Nanobody design against a DUF7848 domain protein from Streptomyces shenzhenensis

A phenylalanine on a short helix is the landmark of this site on the DUF7848 domain-containing protein. Leucine, valine and charged residues surround it, and a strand with an available backbone edge runs nearby. All structures and binding effects described here are computed, and none has been measured.

Target sequence: MTAVVRTAAYPALTSRITLDDLPVRRWVECANCIESQDIEHTTEAEAWAEEHHDAHPGHSRFRIVRQTGWRIDPSAEAICGATTLLPLTFIELEKRVVGVDWTGVVVTCDDEPHAGPNHCGPLVIDGQHKGTYHWTASAP

Starting nanobody: EVKLVESGGGLVQPGGSLRLSCAASGSTSIFDIMGWYRQTPGKQRDLVADILTDGPIIYGDSVKGRFTISRDNTKNTVYLQMNSLKPEDTAVYYCYGFLMGEAVYWGQGTQVTVSS

In silico complex, binder last:
Amino acid sequence: MTAVVRTAAYPALTSRITLDDLPVRRWVECANCIESQDIEHTTEAEAWAEEHHDAHPGHSRFRIVRQTGWRIDPSAEAICGATTLLPLTFIELEKRVVGVDWTGVVVTCDDEPHAGPNHCGPLVIDGQHKGTYHWTASAP
Amino acid sequence: EVKLVESGGGLVQPGGSLRLSCAASGSTSIFDIMGWYRQTPGKQRDLVADILTDGPIIYGDSVKGRFTISRDNTKNTVYLQMNSLKPEDTAVYYCYGFLMGEAVYWGQGTQVTVSS
Repeated sequence: MTAVVRTAAYPALTSRITLDDLPVRRWVECANCIESQDIEHTTEAEAWAEEHHDAHPGHSRFRIVRQTGWRIDPSAEAICGATTLLPLTFIELEKRVVGVDWTGVVVTCDDEPHAGPNHCGPLVIDGQHKGTYHWTASAP
Repeated sequence: EVKLVESGGGLVQPGGSLRLSCAASGSTSIFDIMGWYRQTPGKQRDLVADILTDGPIIYGDSVKGRFTISRDNTKNTVYLQMNSLKPEDTAVYYCYGFLMGEAVYWGQGTQVTVSS
């Protein structure tokens, strides 16, 4: 069996798009059903397609898919920006349970700008993301 | 004596939901923080979620957007609604309560198993 592979170059991308920052995944899939197989090399796709066709003679068309990650690089877009100190109660708990001191941690709401009092943002300790903190600002 | 009793664990299929509850008894004070940790075999305990008396919450990274913590202060009870469950959520879930100036109190754990 001979697999027909269609490839197309991406159009020239703007400077805002980065192709190489995200994990890449490849697979072969049948065009006639939902079956697929992850691959590392094209020869695996050819072998899989031949076996699949032998088991399902009406299935003769296949695709090799390469999942190419890309993102739009963030511009300096406005965020909510509200900040809060992590409460002493959480700090004391972490001292007792894990033995680490989170005194002085500030959390910034990184949602899009909004009018409501509910905020959330990443909890970052010593450069490491530990979770997400949610709080409600007091009404004036 | 202060006791924390977890309930609501069990076996569930991937994509399913469970609701855990943890009720405190024997305490005359409302816990400042109630929360959940989980223990996967061979790994250290992970923070799932914490909630203060007046509403502030921390969620751990592994449960982002899928789990919701809440509490009923009149019953000194904390709840964990777990949605979109995955096999990697399989663990023993431990409830705890913190009284500032006193101690951290732990439950005995409830097993959650996510398997087809």

Numbering is sequential along each chain, with no antibody scheme applied. At the start, the nanobody's CDR1, CDR3 and framework cover the helical face from target L88 to V97. CDR2 reaches target F90 and pairs with the strand at T132 and H134. Each trial is compared with the template, the best design so far, and substitutions are always in the binder.

Trial 1. P56->G and I57->S alter CDR2, where the proline rests on target Y133 and the isoleucine forms a backbone hydrogen bond with target H134. The pair is predicted to strengthen binding and becomes the template. G56 only grazes the target, S57 keeps the bond, and binder K64 now meets target T132. Glycine may let the loop settle more easily against the strand, though neither substitution is tested alone.

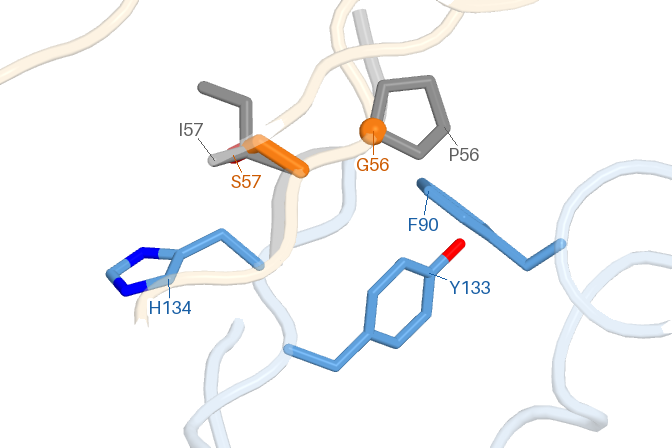
P56->G and I57->S near target F90, Y133 and H134, with old side chains gray, new ones orange and target residues blue. Dashes in these pictures mark polar contacts in a single prediction; some don't hold up in repeat predictions, and the text doesn't count them.

Trial 2. S57->M, at the strand pairing, accompanies M100->F, A103->P and V104->F in CDR3. M100 lies against target L88, T89 and E92, while V104 contacts target R96 and A103 skims it. This design scores below the template. M57 adds packing on target H134 and F104 reaches L93 and V97, but F100 retains only E92, and binder D50 and L52 leave F90. The added bulk may shift the nanobody off that ring.

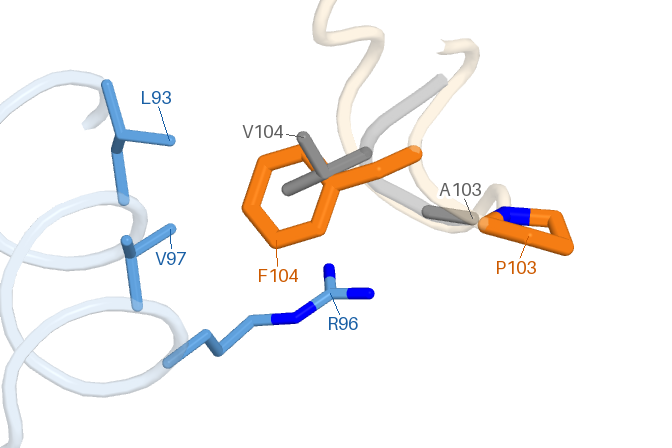
V104->F and A103->P beside target L93, R96 and V97.

Trial 3. L52->D and S57->I in CDR2 are combined with Y96->P and M100->Y in CDR3. L52 touches target P87, T89 and F90, S57 pairs with H134, Y96 touches L93, and M100 spans L88, T89 and E92. The result is a better predicted binder, and all four carry forward. D52 keeps only F90, P96 has no stable contact, and I57 and Y100 preserve their predecessors' partners. Framework Y37 gains a hydrogen bond to target E94 and packing on V98, while binder K64 loses T132. Removing the tyrosine at 96 may let the framework sit closer.

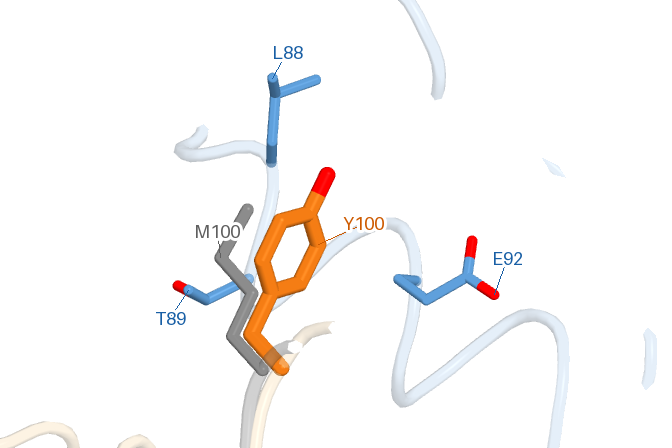
M100->Y by target L88, T89 and E92, with the old binder laid onto the new pose.

Trial 4. The substitutions are I33->V in CDR1, I57->E, F98->G and Y100->N. I33 covers target T89, F90 and L93, and I57 pairs with the strand. F98 and Y100 together cover the target helix from L88 to R96. The prediction hardly moves, so the template stays. V33 and E57 keep the old contacts, while G98 and N100 give up nearly all of theirs. Binder Y37 and P96 close on target L93 and binder R45 bonds to the V97 backbone, which may compensate.

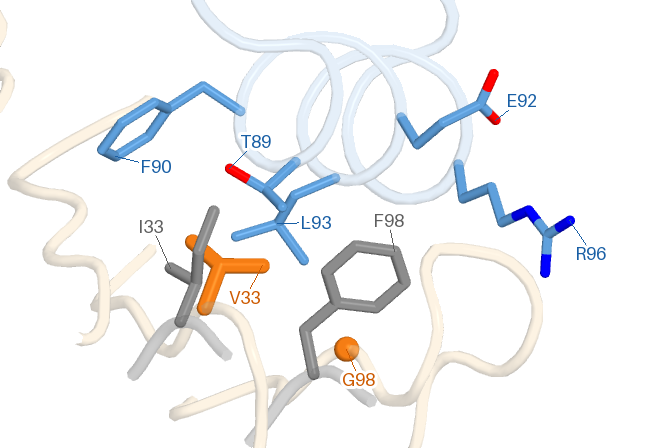
I33->V and F98->G facing target T89, F90, E92, L93 and R96.

Trial 5. G56->H replaces a glycine that brushes target F90, Y133 and H134, and E102->D shortens a CDR3 residue with a backbone hydrogen bond to target R96. The design scores level with the template and is set aside. H56 packs against target F90, Y133 and W135 and hydrogen-bonds to Y133 and the T136 backbone, while D102 keeps its bond. The new contacts may merely repay the loss of glycine's flexibility.

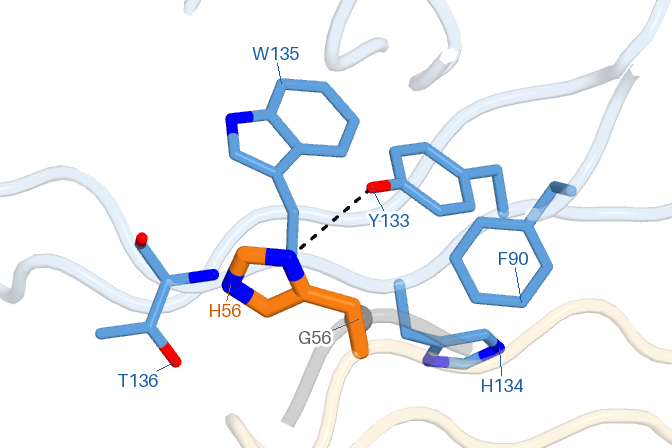
G56->H among target F90, Y133, H134, W135 and T136.

Trial 6. F98->Q removes a ring lying on target T89, E92, L93 and R96, and E102->W adds one at the backbone link to R96. Predicted binding is essentially unchanged, as is the template. Q98 makes only glancing contact and binder Y100 leaves the helix, but binder P96 gains target V97 and the link to R96 survives. As in trial 4, the ring at 98 appears dispensable.

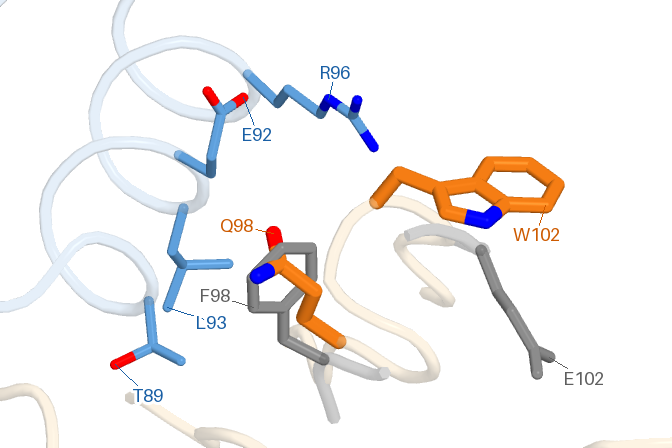
F98->Q and E102->W opposite target T89, E92, L93 and R96.

Trial 7. G56->L and I57->F enlarge the lightly touching glycine and its neighbor paired with target H134. Together they are expected to hurt binding. L56 reaches target F90 and W135, and F57 packs on H134 while keeping the backbone bond. Because contacts increase, the cost may lie in strain on the loop.

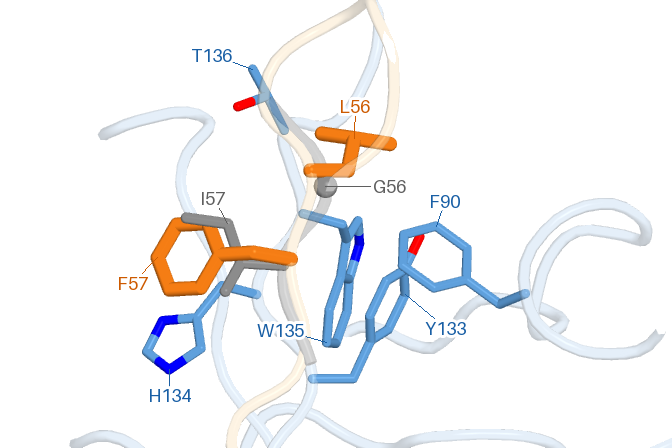
G56->L and I57->F near target F90 and Y133 to T136.

Trial 8. I51->L changes a CDR2 residue that just reaches target F90, and I57->A trims the one paired with target H134. The variant comes out even in the prediction and is not kept. Contacts at both positions are the same, consistent with position 57 working through its backbone.

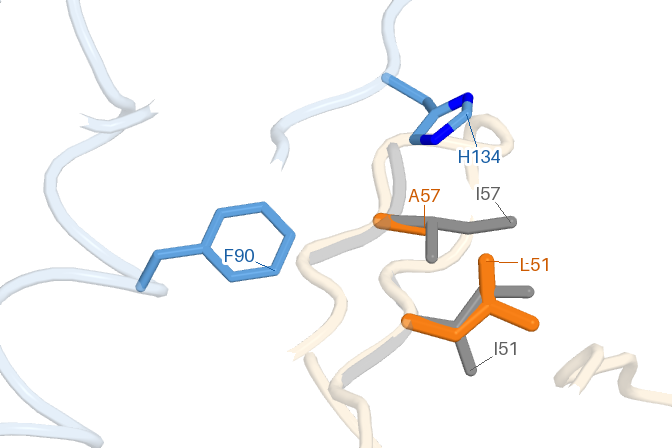
I51->L and I57->A with target F90 and H134.

Trial 9. D50->S replaces a CDR2 aspartate that touches target F90 and sits near the like-charged E94. F98->L shrinks the ring on target T89, E92, L93 and R96. This pair comes out ahead in the prediction and forms the new template. S50 keeps F90, and L98 holds E92 and L93. Binder Y37 and P96 gain target L93, and P96 also V97, although a few contacts lapse, including binder V104 on L93. Relief of charge repulsion and a closer fit around L93 are both plausible reasons.

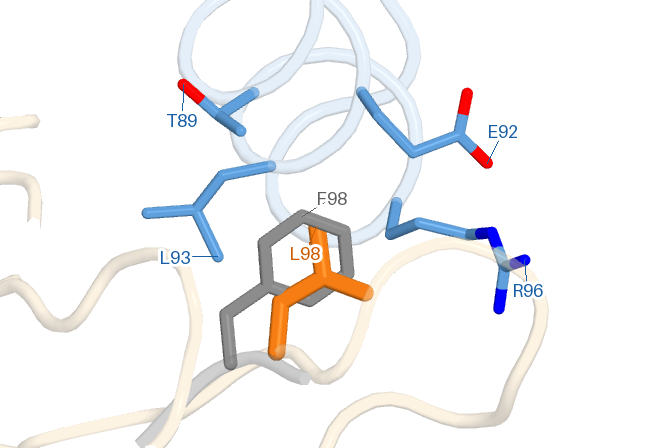
F98->L against target T89, E92, L93 and R96.

Trial 10. F31->L changes a CDR1 residue with no lasting target contact, and S50->D restores the aspartate beside target F90. The design scores about the same, and the template stands. L31 remains out of contact, and D50 again approaches target E94. The repulsion therefore seems minor, which points tentatively to L98 as the source of the previous gain.

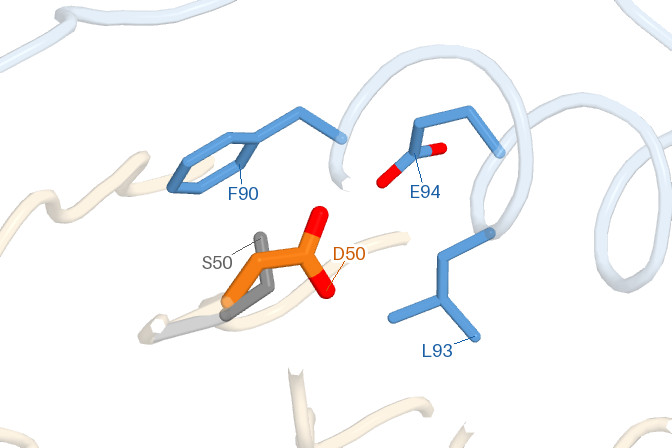
S50->D beside target F90, L93 and E94.

Trial 11. G56->V and I57->V put valines at the glycine skimming target F90, Y133 and H134 and at the residue paired with H134. This is a far poorer predicted binder. V56 packs on target F90 and Y133 and V57 on H134, but binder D61 loses its backbone bond to target K130. Valine branches close to the backbone, so at 56 it may distort the loop and disturb pairing further along.

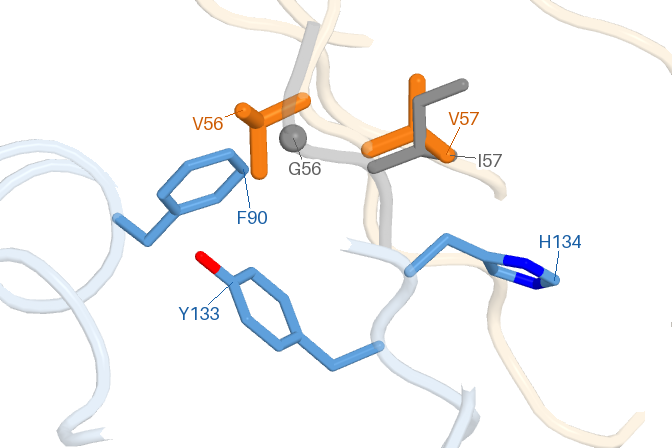
G56->V and I57->V next to target F90, Y133 and H134.

Trial 12. D52->Y replaces the aspartate on target F90, and Y100->F removes the hydroxyl from the ring on target L88 and E92. They are predicted to weaken binding greatly. Y52 spreads over target P87, F90 and Y133, but F100 loses its hold, binder I58 leaves target L123, and binder L98 leaves target L93. Since trials 4 and 6 tolerate lost contacts at 100, crowding by Y52 is the likelier cause.

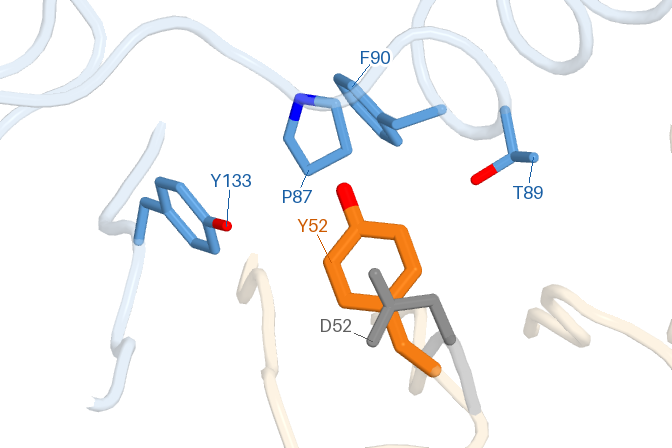
D52->Y amid target P87, T89, F90 and Y133.

Trial 13. S50->P and I51->M change residues that respectively touch and graze target F90. The prediction shows no real difference, and neither is adopted. Both keep those contacts. Binder D61 loses target K130 and binder L98 loses L93, perhaps offset by a bond from binder R45 to the target V97 backbone. Losing K130 is thus not always costly.

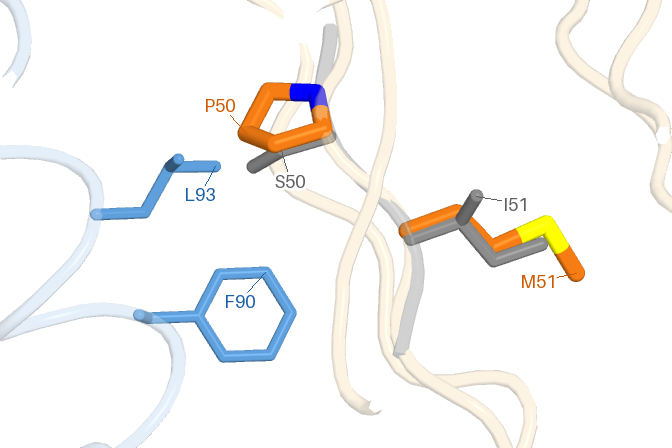
S50->P and I51->M by target F90 and L93.

Trial 14. I33->H and L98->D replace the hydrophobic residues on target T89, F90 and L93 and on E92 and L93. G55->Q and I57->R alter residues that respectively skim and pair with target H134. The combination scores far below the template. H33, Q55 and R57 keep the old contacts, and D98 forms a salt bridge with target R96. However, position 98 and binder P96 leave target L93, and binder Y100 leaves the helix. The salt bridge probably cannot replace that nonpolar cover, though four substitutions blur the cause.

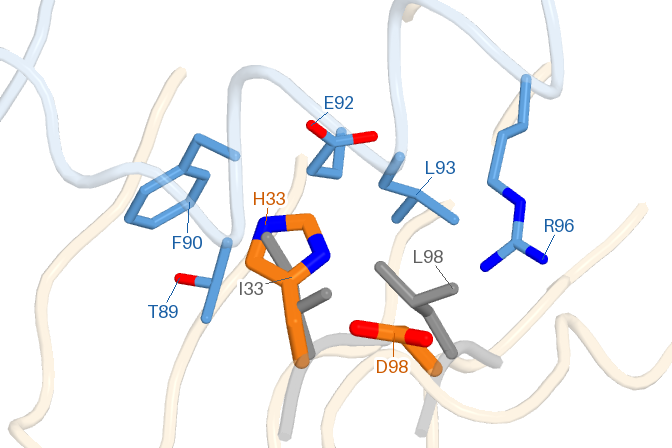
I33->H and L98->D facing target T89, F90, E92, L93 and R96.

Trial 15. G56->V, at the glycine grazing target F90, Y133 and H134, is joined by I57->W at the strand pairing. The design falls far behind in the prediction. V56 touches target F90, Y133 and W135, and W57 packs on H134. Binder Y59 loses H134, D61 its backbone bond to K130, and Y100 its contact with E92. Large losses with both a small and a large neighbor implicate V56.

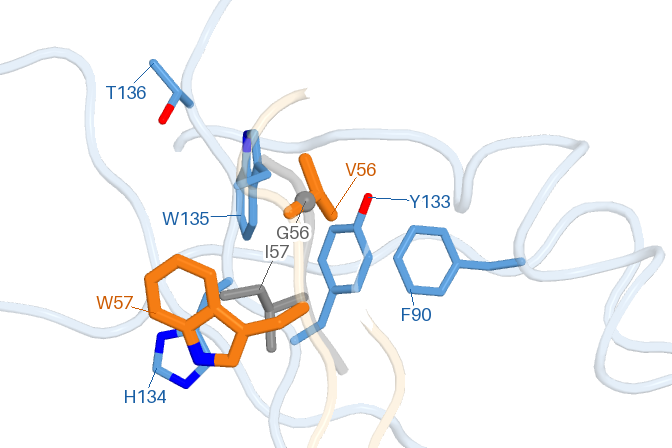
G56->V and I57->W alongside target F90 and Y133 to T136.

Trial 16. G56->Y places a ring at the same lightly touching glycine, and L98->H replaces the leucine on target E92 and L93. The variant is a poorer predicted binder. Y56 packs on target F90, Y133, W135 and T136 and bonds to the T136 backbone, while H98 turns to hydrogen-bond with target R96. Either a constrained loop or the loss of packing on L93 could outweigh these gains.

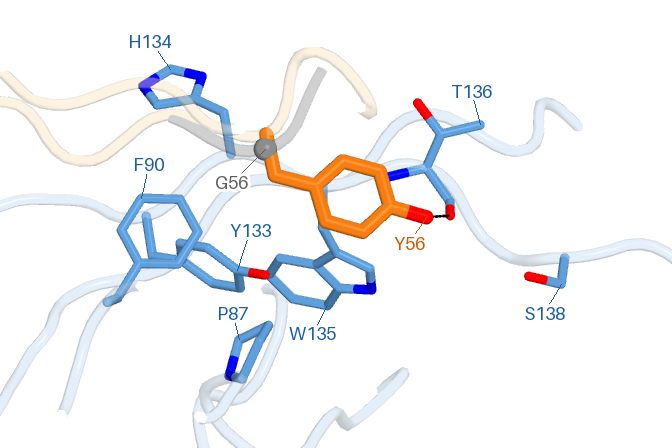
G56->Y near target P87, F90, Y133 to T136 and S138.

Trial 17. I33->E puts a charge where isoleucine covers target T89, F90 and L93, and E102->S changes the residue linked by its backbone to target R96. The pair is expected to hurt binding. E33 keeps those contacts and adds a hydrogen bond to T89, while S102 keeps the link. Position 102 tolerates other replacements, so the likely cost is a carboxylate pressed against nonpolar side chains.

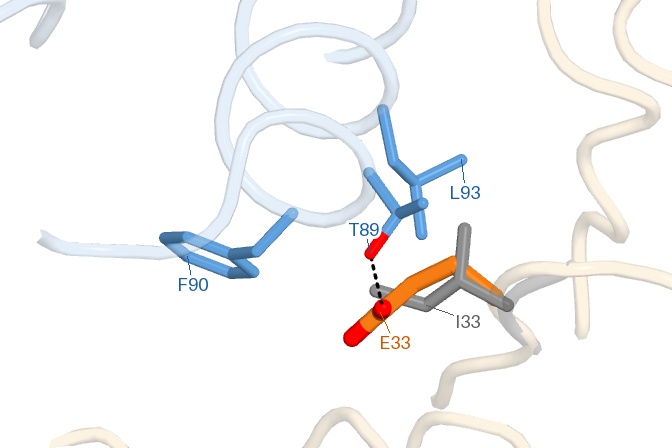
I33->E over target T89, F90 and L93.

The best design is the template from trial 9, carrying D50->S, L52->D, P56->G, Y96->P, F98->L and M100->Y. It is a far better predicted binder than the start, and its interface is modelled with confidence.

Final nanobody: EVKLVESGGGLVQPGGSLRLSCAASGSTSIFDIMGWYRQTPGKQRDLVASIDTDGGIIYGDSVKGRFTISRDNTKNTVYLQMNSLKPEDTAVYYCPGLLYGEAVYWGQGTQVTVSS

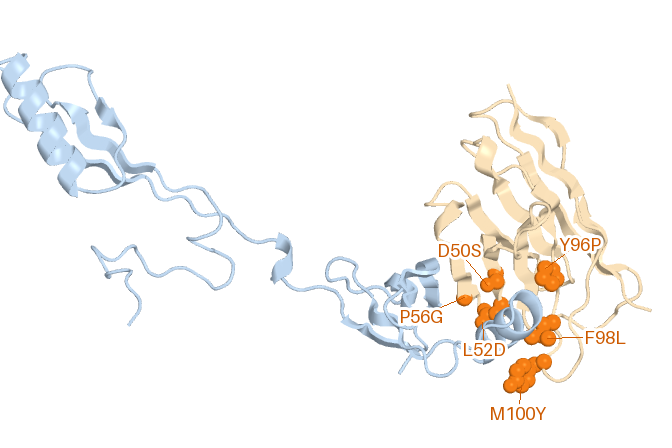
The final complex, with the target pale blue, the binder pale orange and side chains that differ from the start as orange spheres.

The predictions favor compact, nonpolar cover for target F90, L93 and V97. Binder I33 and I58 flank F90, with modest side chains at 50 and 52. Binder P96 and L98 close over L93, and framework Y37, R45 and W106 meet V97, with Y37 also hydrogen-bonding to target E94. Binder Y100 lies on target L88 and E92, but its contacts seem less essential.

They also favor keeping the backbone bonds from binder 57 and 59 to target H134 and T132, and from binder 102 to target R96. Positions 57 and 102 accept varied side chains, and binder D61 extends the interface to target H129, K130 and G131. Glycine is the preferred choice at 56, with histidine apparently tolerated. The substitutions to avoid, each judged alongside others, are valine or a large hydrophobic residue at 56, tyrosine at 52, glutamate or histidine at 33, and residues at 98 that trade target L93 for a polar bond to R96.